The target is DOPA 4,5-dioxygenase from Burkholderiales.

Target sequence: MNATDTRTIADWHAHVYFDAVTRDAAWQLRQVIEARFASELQSGALRLGRFHERPVGPHPMWSFQLGFGAGLLTPMLAWLALNHGALDVFMHPNTGDALVDHRDSAVWIGRSHVLVLDRLIA

Starting antibody Fv, numbered sequentially along each chain: VH: EVQLVESGGGLVQPGGSLRLSCAASGFTFLLSDMNWVRQAPGKGLEWVGQIRYVFDRYTTHYAESVKGRFTISRDDSKNSLYLQMNSLKTEDTAVYYCARSQPFWAEPLKYWGQGTTVTVSS VL: DIVMTQTPLSLSVTPGQPASISCKSSQSLLRSYDQNYLNWVLQKPGQSPQRLIYEASRRDSGVPDRFSGSGSGTDFTLKISRVEAEDVGVYYCMQDYDLYTFGQGTKLEIK

Modelled complex:
Amino acid sequence: MNATDTRTIADWHAHVYFDAVTRDAAWQLRQVIEARFASELQSGALRLGRFHERPVGPHPMWSFQLGFGAGLLTPMLAWLALNHGALDVFMHPNTGDALVDHRDSAVWIGRSHVLVLDRLIA
Amino acid sequence: EVQLVESGGGLVQPGGSLRLSCAASGFTFLLSDMNWVRQAPGKGLEWVGQIRYVFDRYTTHYAESVKGRFTISRDDSKNSLYLQMNSLKTEDTAVYYCARSQPFWAEPLKYWGQGTTVTVSS
Amino acid sequence: DIVMTQTPLSLSVTPGQPASISCKSSQSLLRSYDQNYLNWVLQKPGQSPQRLIYEASRRDSGVPDRFSGSGSGTDFTLKISRVEAEDVGVYYCMQDYDLYTFGQGTKLEIK
Repeated sequence: MNATDTRTIADWHAHVYFDAVTRDAAWQLRQVIEARFASELQSGALRLGRFHERPVGPHPMWSFQLGFGAGLLTPMLAWLALNHGALDVFMHPNTGDALVDHRDSAVWIGRSHVLVLDRLIA
Repeated sequence: EVQLVESGGGLVQPGGSLRLSCAASGFTFLLSDMNWVRQAPGKGLEWVGQIRYVFDRYTTHYAESVKGRFTISRDDSKNSLYLQMNSLKTEDTAVYYCARSQPFWAEPLKYWGQGTTVTVSS
Repeated sequence: DIVMTQTPLSLSVTPGQPASISCKSSQSLLRSYDQNYLNWVLQKPGQSPQRLIYEASRRDSGVPDRFSGSGSGTDFTLKISRVEAEDVGVYYCMQDYDLYTFGQGTKLEIK
């Protein structure tokens, strides 16, 4: 079988999961990320999503998301691996195939969770 | 590059109907909420309505001024957004823009098309 | 419905001078922590609208740092520290707390 070319990946998302018990920890982590990656946020190399105090999209928990290109994958993965605390992180590439990206190409820091993907299944 | 291109504008008499289209490219259309915004000649911007994305079950919302007369739909397989306008009135004369928003990002109406002109006159 | 009120509705500014636009909402746009659901949009002459500021104070990528947003709750301000010729157009505040509502617009002209 032939390996898929990683240059088909347009960008990456990381979703930091939380709930009502962990929301203050998640907000604090969000602020620490903003401080650590301030120049990348200013340039647009890193994008920071909204702080959702409800499940949105395929996510089974509350969350906020980060978006970044291949150039930030290594520093973002390394930083989150050491700094996620008690929060779980769902990372995935974006290739244009939303179902495959979320179901098959998942990367978890901490515990994994079951995504709500029934709307994407044809 | 995100691109939104509206079409279907024209001259129509009061009481008539018109269907606008918006062709989208450069992003994952099925993961976006889509909106129509209009601007009457010499006036400000007025939000017309939205259709939510796959995970929000494609629910629609409308400004009171168009409710019951306008219908928003989308075809994710064609990356297309539509606005069906019925029972048109002279006050519906405007440039109509399609605009993208995403529920995960702080990107409400960040990307806009160039607009298509609808003129309702006798 | 959330009503957005801008002042002034028109500004005439000498190049290089500052400009300030106020926006007030009929209810608080603040959600938990410091999240304000307020945006600033510019429509240059003959162009489609473009967003400048989101969450009250965050500049979009590519927006010059002479643009700054501030405020919280019901009172918000857009400032341009030194107006340039390319800044002419109509500025709108827009809430996204509940659907979308635009202010009336503030037309900025060069004197």

None of these binders has been made or assayed, so every structure and binding effect is a prediction.

The first mutant is heavy F55W + E107D. Heavy F55, in CDR-H2, rests on target G57, P58, R119 and L120, and heavy E107, in CDR-H3, forms a salt bridge with target R47. With this pair, predicted association with the target seems to improve. The shorter acid keeps the bridge, while the tryptophan keeps the packing and adds a hydrogen bond to the target V116 backbone. Either mutation could contribute, and both enter the running best.

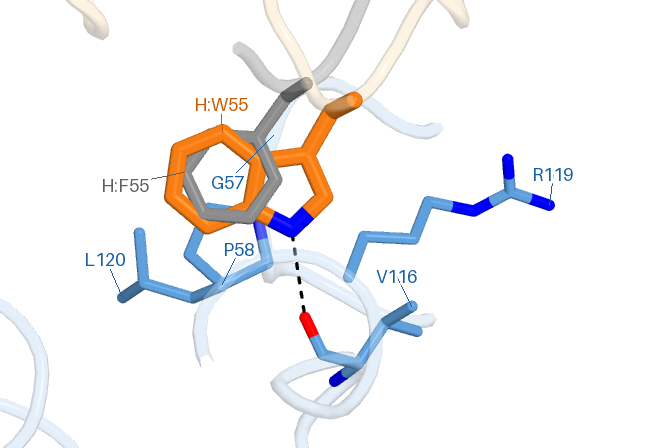
Heavy F55W beside target G57, P58, V116, R119 and L120, with the old side chain gray, the new one orange and target residues blue. Here and below, any dashes link polar atoms that lie close in one sampled model; the text follows the consensus of the predictions, so the two can differ.

Heavy W55F + P103I restores the phenylalanine and replaces a CDR-H3 proline whose backbone hydrogen-bonds to target H52. In silico, this should lower affinity. The isoleucine keeps that bond and packs against H52, but heavy 55 no longer bonds to target V116, nor heavy Y53 to target G57. These losses may outweigh the added packing.

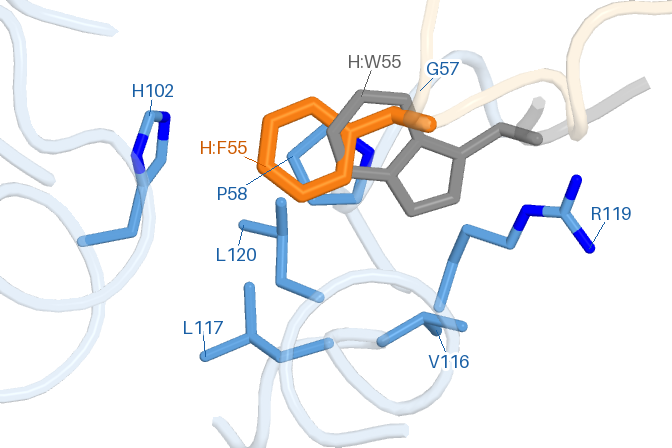
Heavy W55F near target G57, P58, H102, L117 and L120.

Light Y33I replaces a CDR-L1 tyrosine that hydrogen-bonds to target R23 and D24 and lies against W27 and F51. Versus the running best, it is predicted to bind far worse. No reliable bound structure emerges. Isoleucine has neither the flat ring nor the hydroxyl, which probably suit this partly aromatic, partly polar patch.

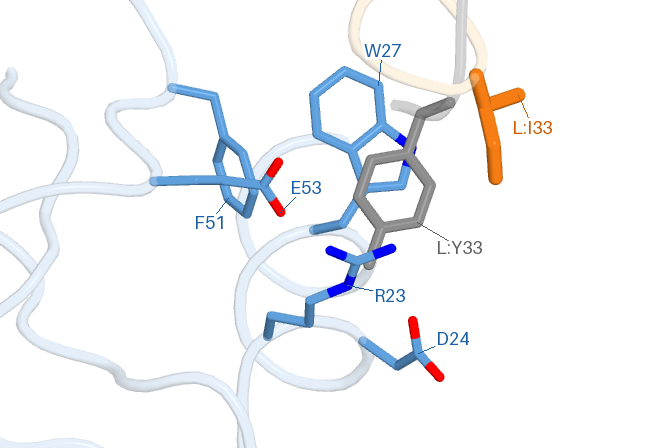
Light Y33I, overlaid on the earlier design's pose, with target R23, D24, W27 and F51.

Heavy W55F alone removes the indole that covers target G57, P58, R119 and L120 and bonds to V116. The predicted consequence is weakened binding. Phenylalanine covers the same residues but has no ring NH to donate, suggesting that the hydrogen bond helps in this background.

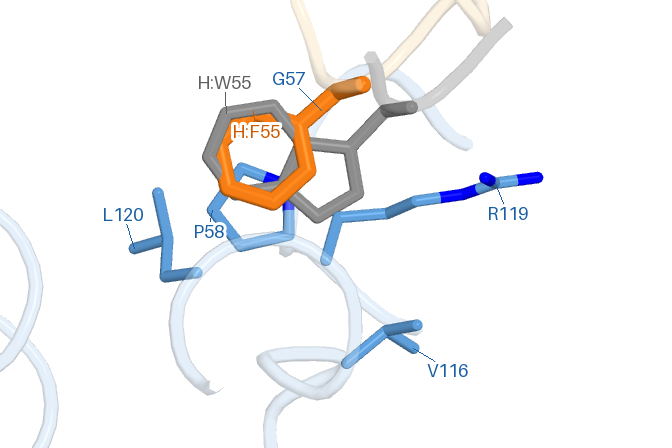
Heavy W55F with target G57, P58, V116, R119 and L120.

Heavy L31F + A106Y enlarges a CDR-H1 leucine with no lasting target contact and a CDR-H3 alanine that grazes target R50. With both mutations, modelled association seems to hold. Heavy F31 reaches target A98 and L120, and heavy Y106 leans on target R50. The extra contact brings no evident net benefit, and neither mutation is adopted here.

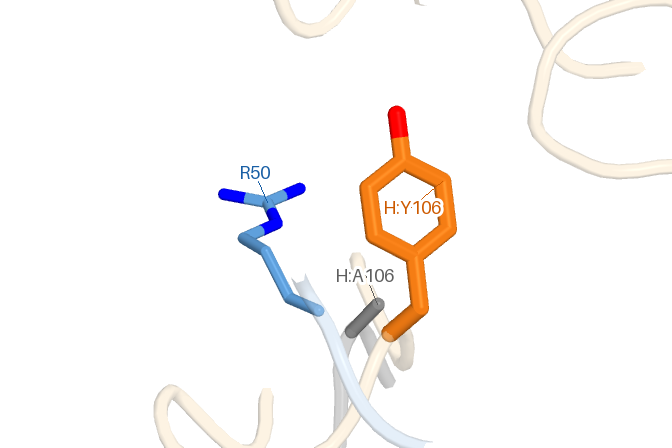
Heavy A106Y beside target R50.

Heavy Y53V replaces a CDR-H2 tyrosine hydrogen-bonded to the backbone of target G57. In silico, it should reduce affinity. Valine makes no persistent contact, heavy V54 leaves target R119, and heavy W55 leaves target P58 and L120. The tyrosine probably helps seat the whole loop.

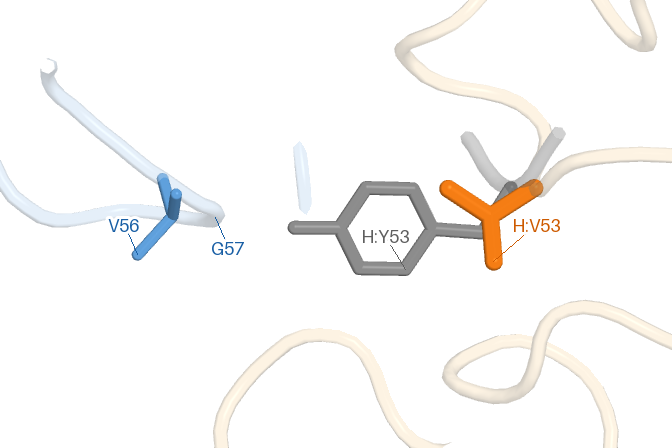
Heavy Y53V near target V56 and G57.

Heavy V54L + A106Y changes the valine touching target R119 and the alanine at the edge of target R50. Versus the running best, the pair is expected to bind worse. The tyrosine bonds to target R30 and spreads over L48, G49 and R50, but the leucine loses contact and heavy Y53 loses its bond to target G57. Since A106Y is tolerated alongside L31F, a disturbed CDR-H2 is the likelier cause.

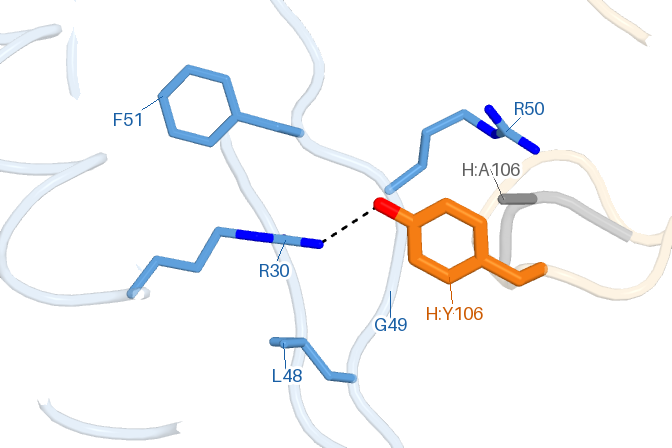
Heavy A106Y with target R30, L48, G49 and R50.

In heavy F104L + light D34M, the outgoing CDR-H3 phenylalanine contacts target V56, G57, P58 and Q65, while the CDR-L1 aspartate only brushes target W27. The computed consequence is preserved binding, and the running best stays. The leucine retains packing only on target V56, plus a backbone bond to H52, and the methionine finds no stable partner. New packing of heavy Y53 on target G57 may compensate.

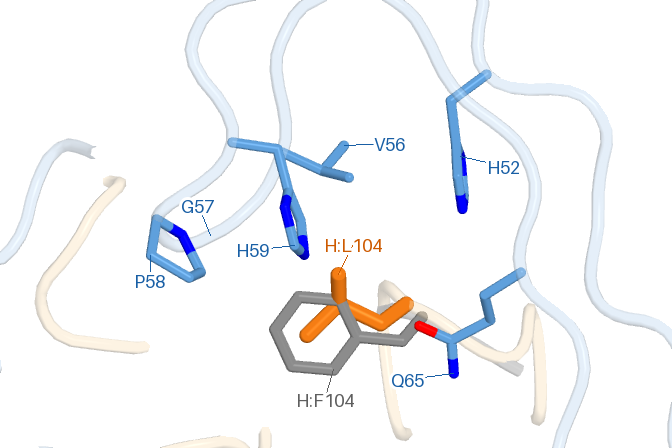
Heavy F104L among target H52, V56, G57, P58 and Q65.

Light Y37K replaces a CDR-L1 ring lying against target R50. With this mutation, predicted association seems to deteriorate sharply. The complex cannot be modelled with confidence. Lysine presumably both removes a flat surface for the arginine and puts a repelling positive charge beside it.

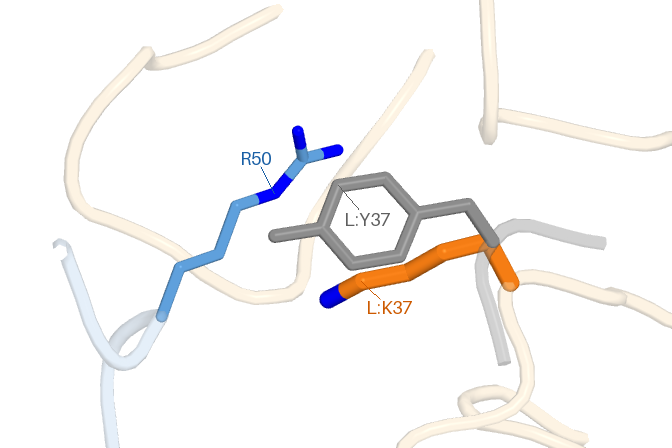
Light Y37K beside target R50.

Heavy P103I alone changes the proline whose backbone bonds to target H52. In silico, it should not alter affinity, and it is not adopted here. Isoleucine keeps the bond and adds packing on H52, while heavy F104 loses its own bond to that histidine, so gain and loss may cancel.

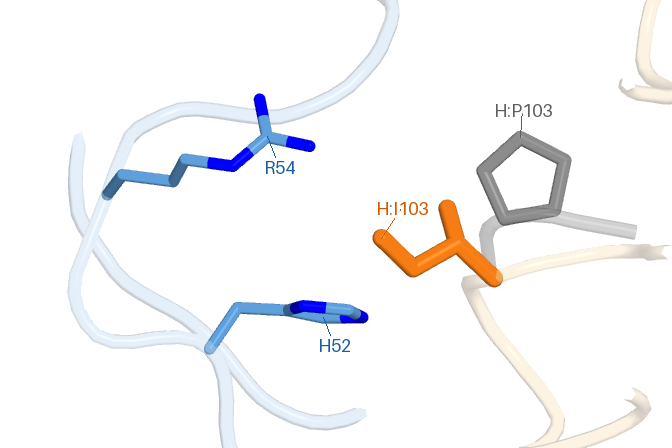
Heavy P103I near target H52 and R54.

Heavy P103S + light Y33N alters that proline at target H52 and the tyrosine spanning target R23, D24, W27 and F51. Versus the running best, the mutant is predicted to bind much worse. It has no dependable pose to inspect. The resemblance to light Y33I points toward the missing tyrosine, though the serine may share responsibility.

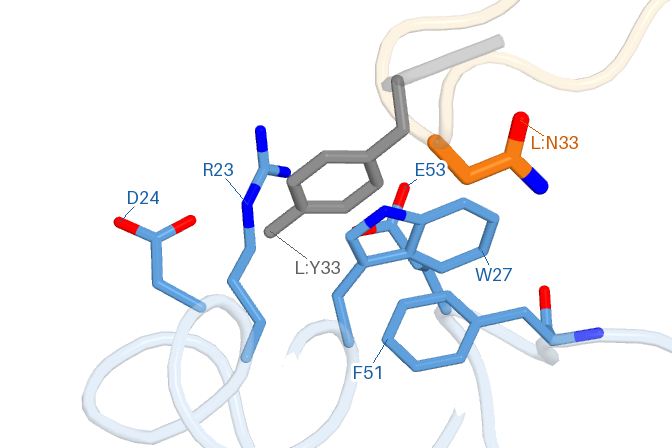
Light Y33N, overlaid on the earlier design's pose, with target R23, D24, W27 and F51.

Heavy L31F + P103I replaces the unengaged CDR-H1 leucine and the proline bonded to target H52. The predicted consequence is strengthened binding, and both mutations are carried forward. Heavy F31 meets target A98, heavy I103 covers target H52 and V56, and CDR-H2 gains packing on target G57 and V116. P103I alone is neutral, so the phenylalanine appears to help in its company, perhaps by extending the nonpolar contact.

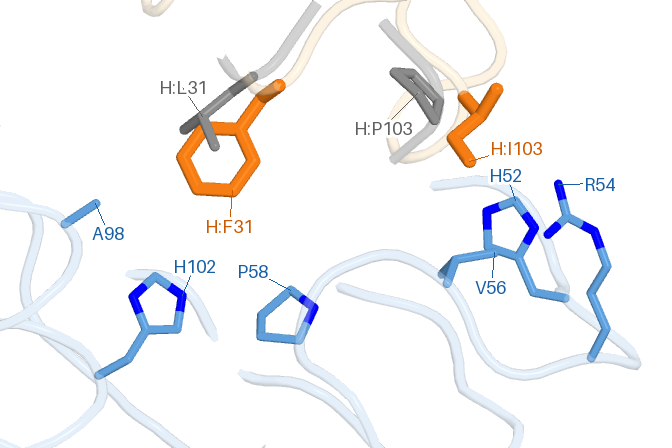
Heavy L31F + P103I with target H52, V56, A98 and H102.

Heavy W105L + light S32R replaces a CDR-H3 tryptophan nestled among target H13, R47 to G49 and Q65 to G67, and a CDR-L1 serine hydrogen-bonded to target E53. With these mutations, computed association seems to deteriorate. The leucine reaches only target Q65, and heavy D107 loses its salt bridge. The arginine pairs with target E53 but approaches the like-charged R23. Lost packing and repulsion are both plausible causes.

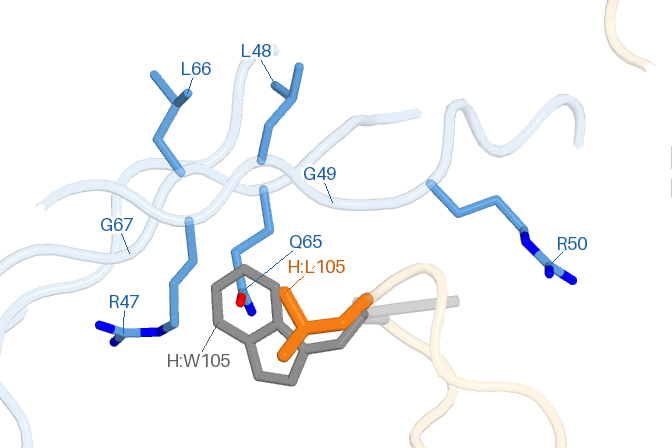
Heavy W105L among target R47, L48, G49, Q65, L66 and G67.

Heavy P108A changes a CDR-H3 proline that has no sustained contact with the target. In silico, it should raise affinity, and it joins the running best. Alanine also stays clear of the target, and a salt bridge from heavy D56 to target R54 disappears, so contacts do not explain the gain. A less constrained backbone may let the loop settle better.

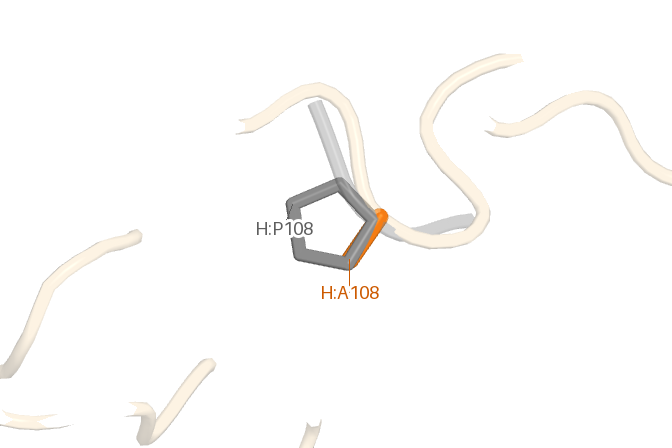
Heavy P108A, with no target residue near enough to draw.

Light S32Y replaces the serine bonded to target E53. Versus the running best, it is expected to bind far worse. Tyrosine touches E53 without the hydrogen bond, and neighboring light Y33 loses its bond to the target R23 backbone. The bulky ring probably unsettles this part of CDR-L1.

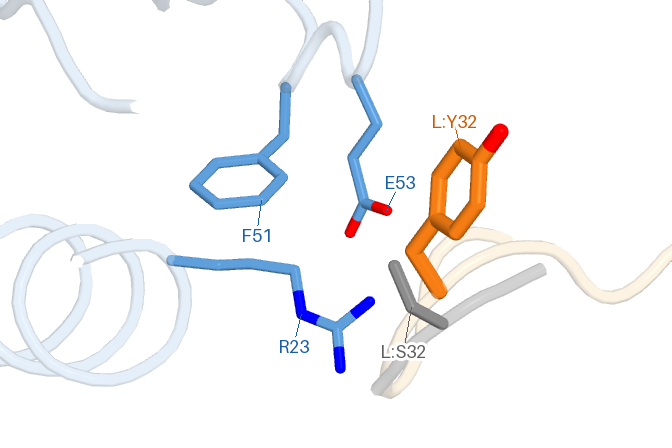
Light S32Y near target R23, F51 and E53.

Heavy W55D + light Y33N removes two aromatics, the first on target G57, P58, V116 and L120, the second on target R23, D24, W27 and F51. The predicted consequence is greatly weakened binding. No trustworthy pose results. Aspartate likely suits its nonpolar patch poorly, but losing light Y33 could be enough by itself.

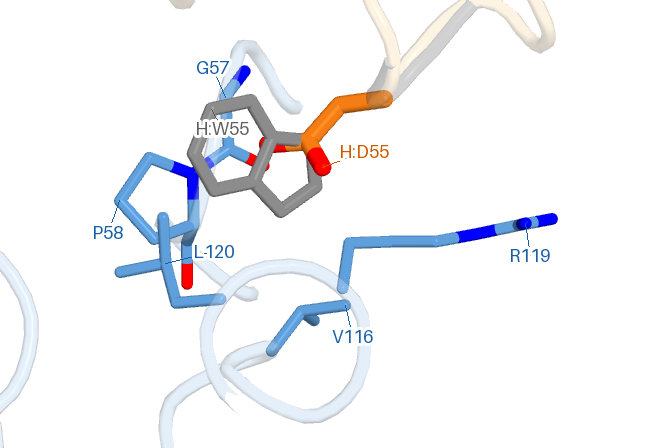
Heavy W55D, overlaid on the earlier design's pose, with target G57, P58, V116 and L120.

Heavy W55F, now alongside heavy F31, I103 and A108, removes the indole that bonds to target V116 and also touches G57, P58 and L120. With this mutation, modelled association seems to hold, and the tryptophan stays. Phenylalanine gives up V116, but both it and heavy R57 pack against target R119, which may compensate. The indole's advantage apparently depends on the surrounding sequence.

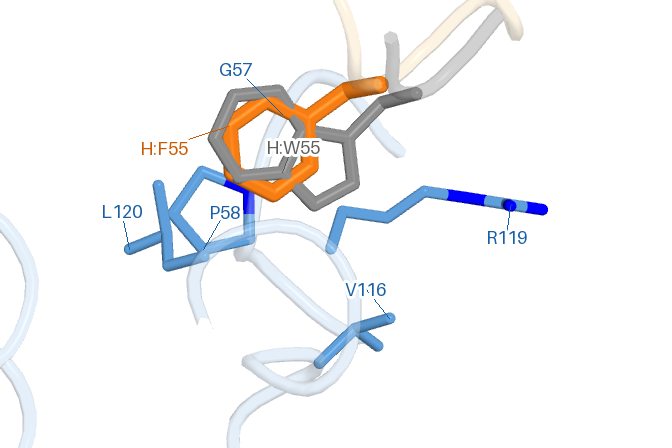
Heavy W55F beside target G57, P58, V116, R119 and L120.

The overall best carries heavy L31F + F55W + P103I + E107D + P108A and an unchanged light chain. It is predicted to bind far better than the starting design, with a confidently modelled interface.

Final sequence: VH: EVQLVESGGGLVQPGGSLRLSCAASGFTFLFSDMNWVRQAPGKGLEWVGQIRYVWDRYTTHYAESVKGRFTISRDDSKNSLYLQMNSLKTEDTAVYYCARSQIFWADALKYWGQGTTVTVSS VL: DIVMTQTPLSLSVTPGQPASISCKSSQSLLRSYDQNYLNWVLQKPGQSPQRLIYEASRRDSGVPDRFSGSGSGTDFTLKISRVEAEDVGVYYCMQDYDLYTFGQGTKLEIK

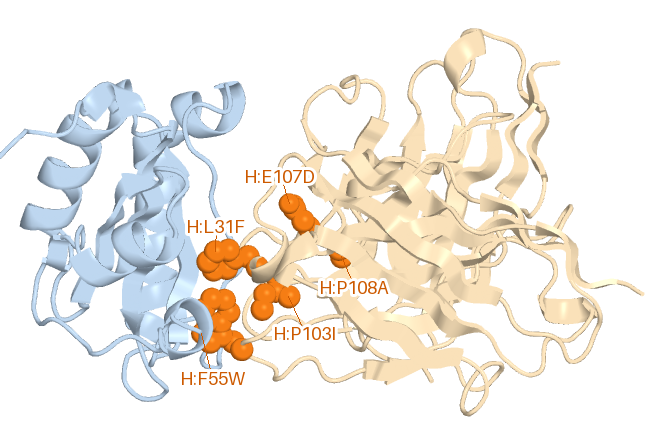
The final complex, with the target pale blue, the binder pale orange and side chains that differ from the start as orange spheres.

Against this target, the predictions favor keeping CDR-L1's contacts: tyrosine at light 33 for target R23, D24, W27 and F51, tyrosine at light 37 against target R50, and a small hydrogen-bonding residue at light 32 for target E53. In CDR-H2 they favor tyrosine at heavy 53, probably valine at 54, and an aromatic at 55, where tryptophan matches or beats phenylalanine.

In CDR-H3, the favored design has tryptophan at heavy 105 for broad packing and an acid at heavy 107 facing target R47, though neither is varied alone. Alanine is preferred to proline at heavy 108, and leucine appears tolerable at heavy 104. Isoleucine at heavy 103 is favored together with phenylalanine at heavy 31.

The predictions argue most strongly against replacing light Y33, adding bulk at light 32, or placing a positive charge at light 37. They also caution against gaining new contacts at the expense of those that seat CDR-H2.